The target is a DUF721 domain-containing protein from Thiomonas.

Target sequence: MRAINSHARNDRFSLLLHREAAGAVARDEALLVRAEAILRSWKQSNGINACRDWDEWLSLIARGPSVVVQVMVSEDEYATRLRQSSPFSVLVPPRKRWALLKEAKHEQGAA

Starting nanobody, numbered sequentially: QVQLVESGGGLVQAGDSLRLACAASGITGGTVIMGWFRQAPGKEREYIARISLSEGSTYYADSVKGRYTISRDNAKNTAYLQMNSLKPEDTANYYCAAFHVYRAGGKEIYSDYWGQGTQVTVSS

All structures and substitution effects described here are computed predictions, not measurements.

## Trial 1: Gly30Val, Val101Gly, Tyr110Phe

In the binder's CDR1, Gly30 grazes target Gln44. In CDR3, Val101 rests on target Ala37, Ile38 and Ser41, and Tyr110 on Ile38 and Val90. Replacing all three has no clear predicted effect, so the starting design stays.

Val30 still only grazes the target, Gly101 gives up the valine's packing, and Phe110 lies against target Ile38 and Ser41. The lost packing may be dispensable, or the substitutions may offset one another.

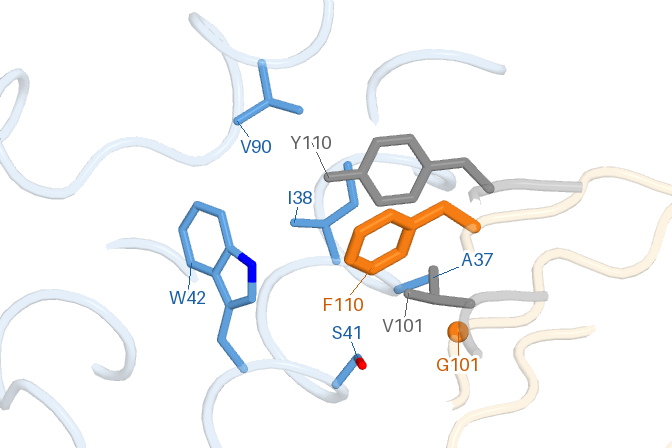
Tyr110Phe and Val101Gly near target Ala37, Ile38, Ser41 and Val90, with old side chains gray, new ones orange and target residues blue. Throughout, dashed lines are the polar contacts of just the one model drawn; the text goes by what most predictions agree on, which may be fewer bonds.

## Trial 2: Tyr102Pro, Arg103Pro, Ala104Pro

Of these CDR3 residues, only Arg103 reaches the target, brushing Ser45. By the model, binding is about as likely with the prolines, and they are not kept.

Pro104 now brushes target Ser45, while binder Glu108 loses its hydrogen bonds to target Ser41 and Trp42. The replaced side chains probably contribute little directly.

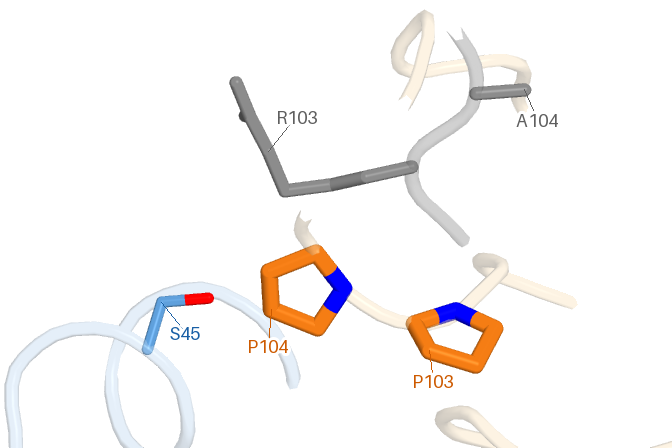
Arg103Pro and Ala104Pro near target Ser45, with the old binder overlaid on the new pose.

## Trial 3: Tyr59Val

Tyr59 in CDR2 lies against target Gly64 and Pro65, where a loop meets a helix. Valine brings a predicted gain, making this the best design so far.

Val59 contacts target Ala62 instead. Around target Arg40, binder Glu55 gains packing, Ser52 loses it, and the like-charged Arg50 is no longer close. Reduced repulsion could explain the gain as readily as valine's own contact.

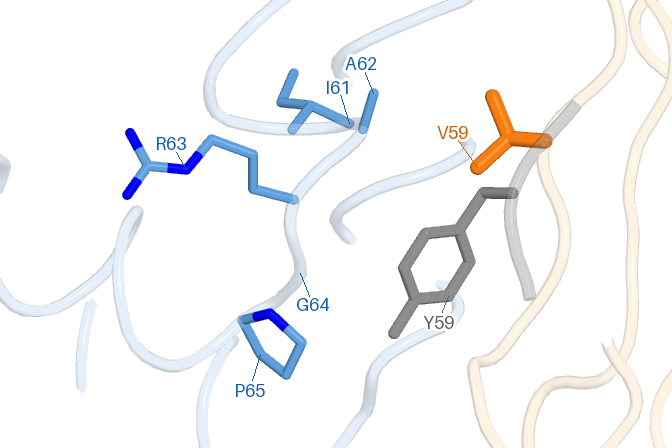
Tyr59Val beside target Ala62, Gly64 and Pro65.

## Trial 4: Ser52Gly, Glu55Phe, Glu108Tyr

Binder Ser52 skims target Arg40, Glu55 packs and forms a salt bridge with it, and Glu108 hydrogen-bonds to target Ser41 and Trp42. The predicted effect is strongly negative, and the set is dropped.

The model cannot place this variant reliably, so its contacts are unknown. Trading two acidic partners for bulky rings is a plausible cause, but no single substitution can be blamed.

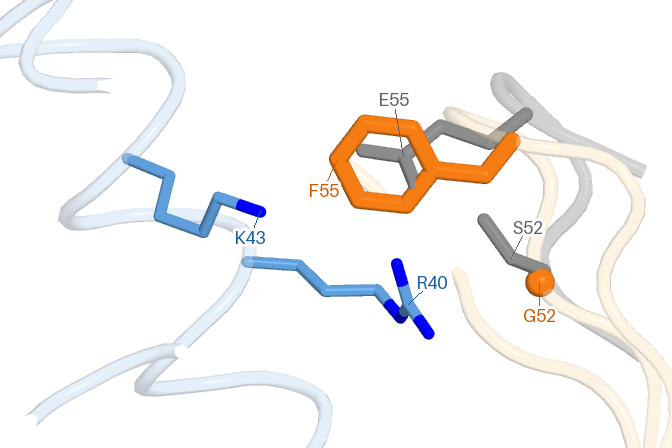
Glu55Phe and Ser52Gly near target Arg40 and Lys43, with the variant overlaid on the earlier pose.

## Trial 5: Ser54Arg

Ser54 in CDR2 has no consistent target contact. With arginine, the nanobody is more likely to bind, by the model, and the substitution is carried forward.

Arg54 packs against target Gln44, probably because its longer side chain spans a gap that serine cannot. Binder Thr31 also gains contact with target Ala37, and binder Ser52 settles back against target Arg40.

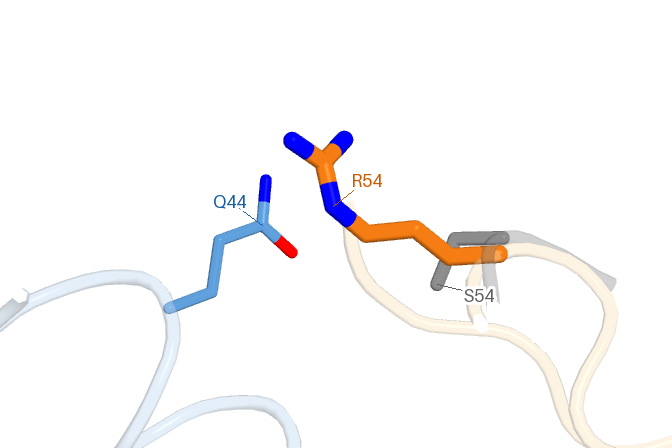
Ser54Arg beside target Gln44.

## Trial 6: Ser52Ala

Binder Ser52 now rests on target Arg40. Alanine leaves the prediction essentially unchanged and is not adopted here. It makes the same contact, suggesting that the hydroxyl is unnecessary.

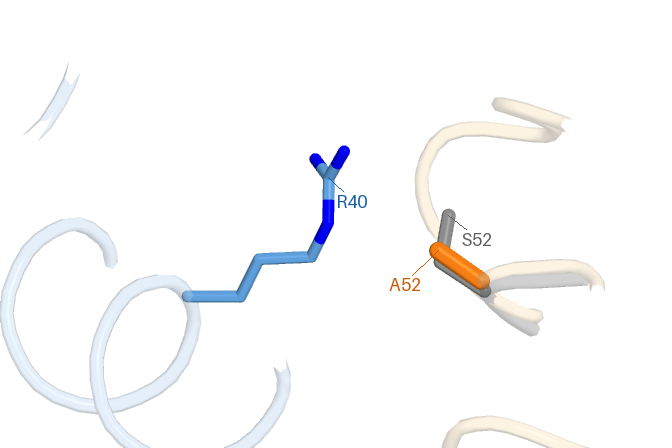
Ser52Ala beside target Arg40.

## Trial 7: Ser57Asn, Tyr110Phe, Asp112Ser

Binder Ser57 hydrogen-bonds to target Arg40, Tyr110 touches target Ile38 and Val90, and Asp112 forms a salt bridge with target Arg34. The predicted effect is neutral, so the best design so far stands.

Asn57 packs against Arg40, Phe110 shifts to Arg34, and Ser112 loses contact. The new packing may compensate for the missing polar bonds, or those bonds may matter little.

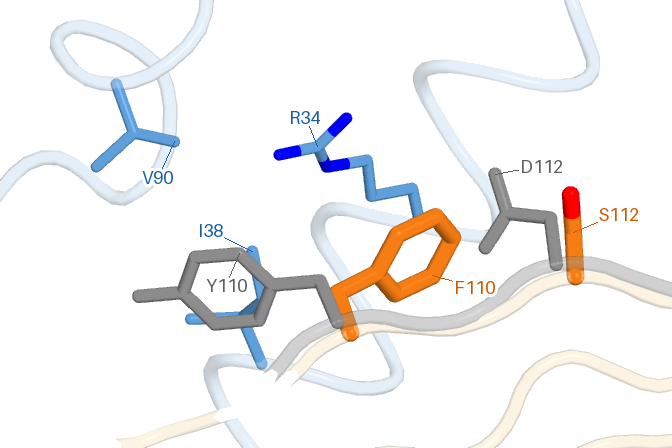
Tyr110Phe and Asp112Ser near target Arg34, Ile38 and Val90.

## Trial 8: Ser52Ala, Val59Tyr, Glu108Asp

Binder Ser52 contacts target Arg40, Val59 contacts target Ala62, and Glu108 hydrogen-bonds to target Ser41 and Trp42. Together the substitutions are expected to help, and all three are kept.

Ala52 stays on Arg40, Tyr59 returns to target Gly64 and Pro65, and Asp108 retains the Trp42 bond. Framework Tyr47 gains packing with target Val33 and Pro65, which may contribute. Since removing Tyr59 was favorable earlier, its value may depend on the surrounding residues, but this trial cannot assign credit.

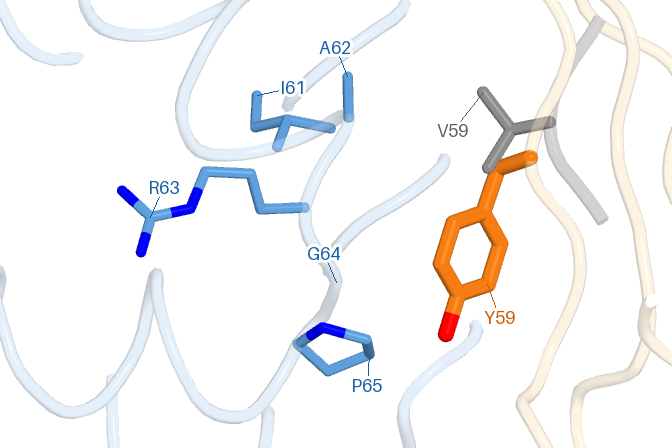
Val59Tyr beside target Ala62, Gly64 and Pro65.

## Trial 9: Thr31Ile

Thr31 in CDR1 sits against target Ala37, Arg40 and Ser41 and hydrogen-bonds to Gln44. Isoleucine gives neither a predicted gain nor a loss, so threonine stays.

Ile31 loses contact, while its neighbor Val32 moves onto target Ala37 and Arg40. The loop seems able to compensate by presenting another side chain.

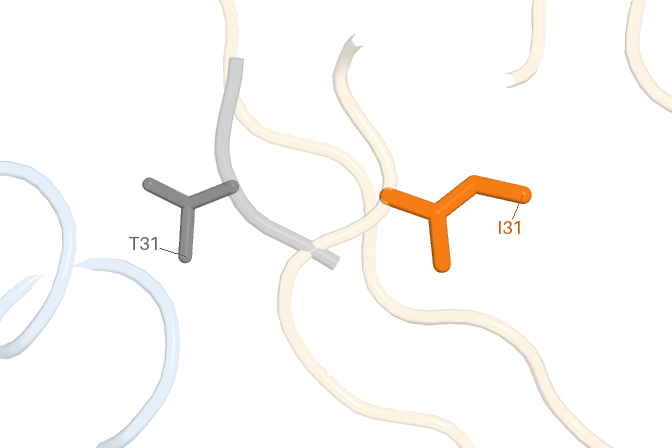
Thr31Ile, with the old binder overlaid on the new pose and no target residue near enough to draw.

## Trial 10: Tyr110Val

Binder Tyr110 currently leans on target Arg34 and Val90. Predicted binding holds steady with valine, which is not retained. Val110 contacts target Arg34 and Ile38, so a smaller nonpolar group appears sufficient.

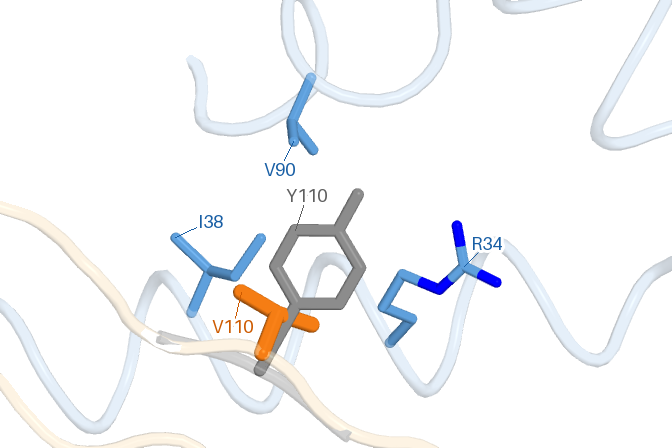
Tyr110Val among target Arg34, Ile38 and Val90.

## Trial 11: Arg54Lys

Binder Arg54 now both packs against and hydrogen-bonds to target Gln44. Lysine is expected to make little difference, and arginine remains.

Lys54 only brushes Gln44. The earlier benefit of arginine may therefore reflect length or positive charge more than a specific bond.

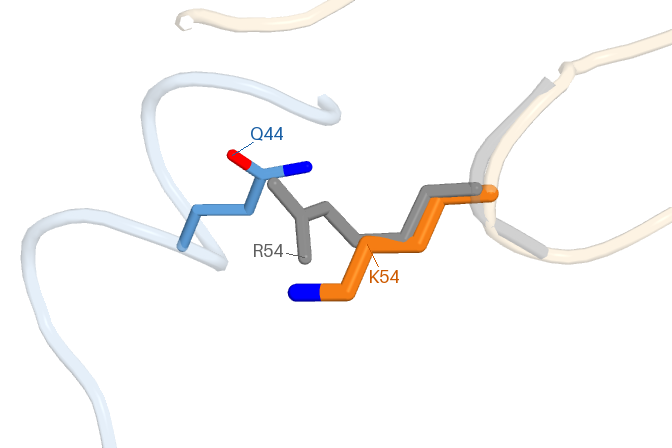
Arg54Lys beside target Gln44.

## Trial 12: Thr31Val, Phe99Pro, Asp108Ser

Binder Thr31 contacts target Ala37, Arg40, Ser41 and Gln44. In CDR3, Phe99 covers target Ala30, Val33 and Arg34, and Asp108 bonds to target Trp42. A large predicted loss follows, and the variant is discarded.

Val31 and Ser108 disengage, while Pro99 touches target Val33, Arg34 and Ala37 but leaves Ala30. Proline is a reasonable suspect because it removes the aromatic ring and constrains the backbone, though its effect is not isolated.

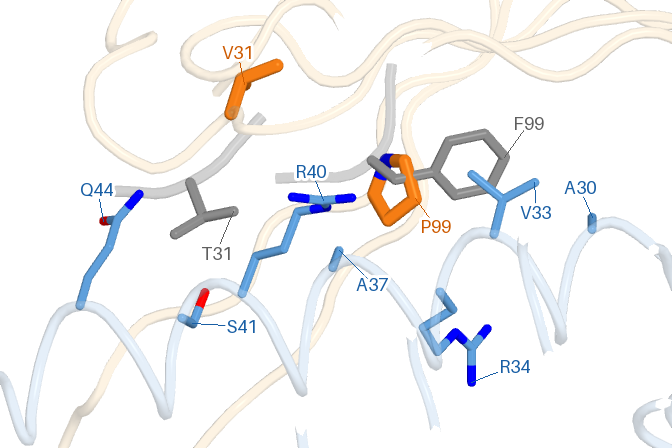
Phe99Pro and Thr31Val along target Ala30, Val33, Arg34, Ala37, Arg40 and Gln44.

## Trial 13: Ala52Asn, Glu55Leu, Asp108Glu

Binder Ala52 and Glu55 both contact target Arg40, the latter with a salt bridge, and Asp108 bonds to target Trp42. This combination is expected to hurt badly and is rejected.

Asn52 hardly reaches Arg40, Leu55 packs there without pairing charges, and Glu108 bonds to target Ser41 and Trp42. As in trial 4, losing the Glu55 salt bridge is a likely cause, although other substitutions accompany it both times.

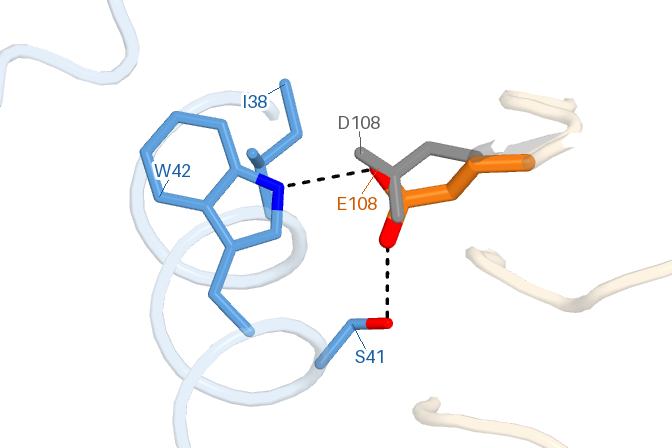
Asp108Glu near target Ile38, Ser41 and Trp42.

## Trial 14: Asp108Ser

Binder Asp108, the hydrogen-bond partner of target Trp42, changes alone here. The predicted effect is negligible, and aspartate stays.

Ser108 only skims target Ser41 and Trp42. The bond seems dispensable, which points to the other substitutions in trial 12 as the source of that loss.

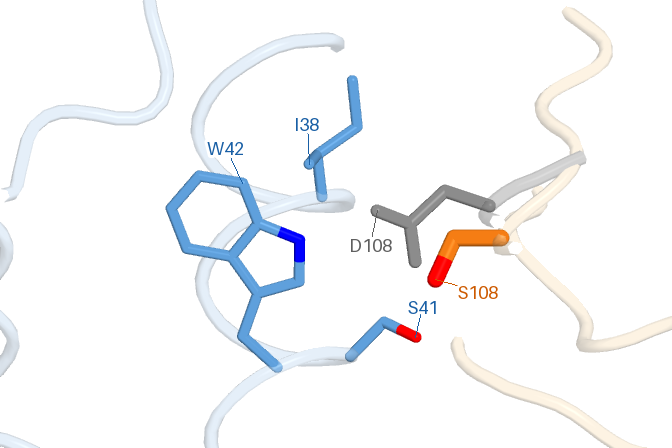
Asp108Ser near target Ile38, Ser41 and Trp42.

## Trial 15: Asp108Leu

The same aspartate, bonded to target Trp42, becomes nonpolar. The model finds binding about equally likely, so nothing is carried forward. Leu108 makes only glancing contact with target Ile38, Ser41 and Trp42, apparently finding no pocket to fill.

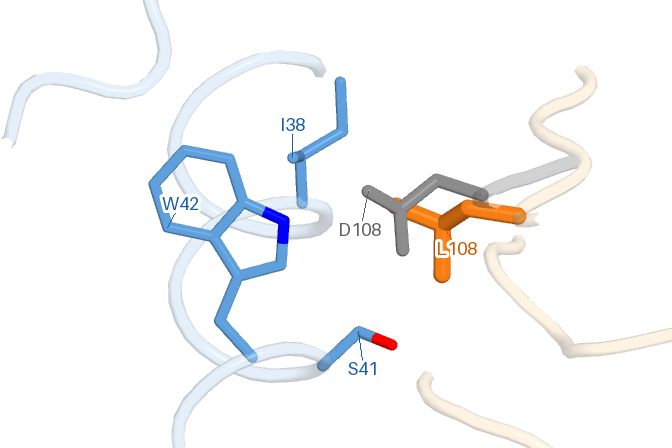
Asp108Leu near target Ile38, Ser41 and Trp42.

## Trial 16: Ile33Lys

Ile33 in CDR1 sits on the target helix at Val33, Glu36 and Ala37. With lysine, the nanobody is far less likely to bind, by the model, and isoleucine is retained.

The binder adopts a different pose, with Lys33 forming a salt bridge to target Glu29 and hydrogen bonds to the backbone of Ala26 and Arg27. The largely nonpolar patch probably cannot accommodate a buried charge, and the new polar bonds do not make up for leaving it.

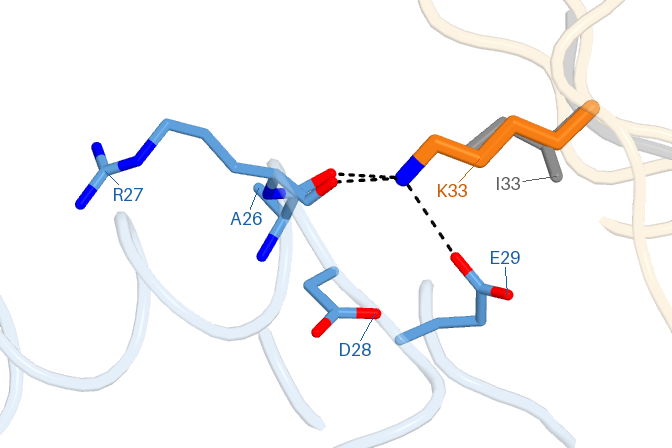
Ile33Lys near target Ala26, Arg27 and Glu29, with the old binder overlaid on the new pose.

## Trial 17: Phe99Tyr

Binder Phe99 lies across target Ala30, Val33 and Arg34. Adding a hydroxyl has a strongly negative predicted effect, so phenylalanine stays.

Tyr99 loses the Ala30 contact, as proline did. Binder Tyr47 and Tyr110 also lose packing with target Pro65 and Val90, respectively, and binder Arg54 loses its hydrogen bond. The hydroxyl may fit poorly in this snug site and shift the wider interface.

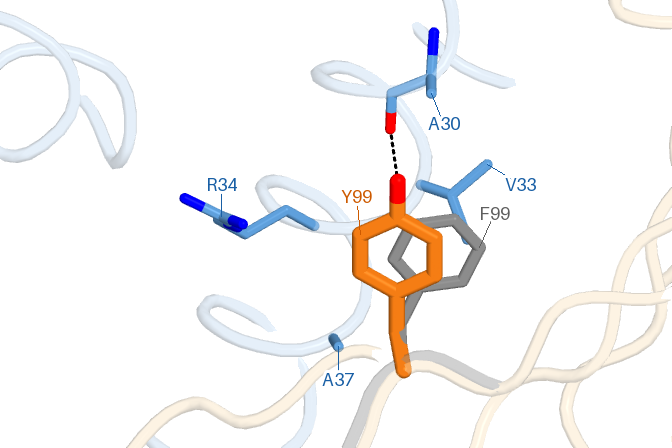
Phe99Tyr against target Ala30, Val33, Arg34 and Ala37.

## What this target wants

The best design overall comes from trial 8. It differs from the start by Ser52Ala, Ser54Arg and Glu108Asp, and is predicted to be far more likely to bind, with a confidently modelled interface.

Final sequence: QVQLVESGGGLVQAGDSLRLACAASGITGGTVIMGWFRQAPGKEREYIARIALREGSTYYADSVKGRYTISRDNAKNTAYLQMNSLKPEDTANYYCAAFHVYRAGGKDIYSDYWGQGTQVTVSS

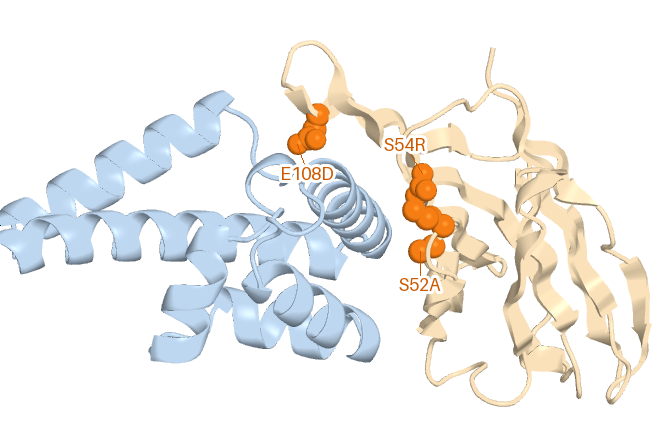
The final complex, with the target pale blue, the binder pale orange and side chains that differ from the start as orange spheres.

The predictions favor close nonpolar packing on the target's helical face at Ala30, Val33 and Ala37, supplied by binder Ile33 and Phe99. Framework Phe37, Tyr47 and Trp114 also cover this face, and binder Arg45 pairs with target Asp28, though none of these four is varied.

In CDR2, the predictions favor a long, positive residue at 54 near target Gln44. Less certainly, they favor a small residue at 52 and glutamate at 55 against target Arg40. The choice between tyrosine and valine at binder position 59 appears to depend on context, while 108 accepts varied chemistry and 110 tolerates a smaller nonpolar side chain.

The changes to avoid in the binder, by the model, are lysine at 33, tyrosine and probably proline at 99, and combinations that remove the Glu55 salt bridge.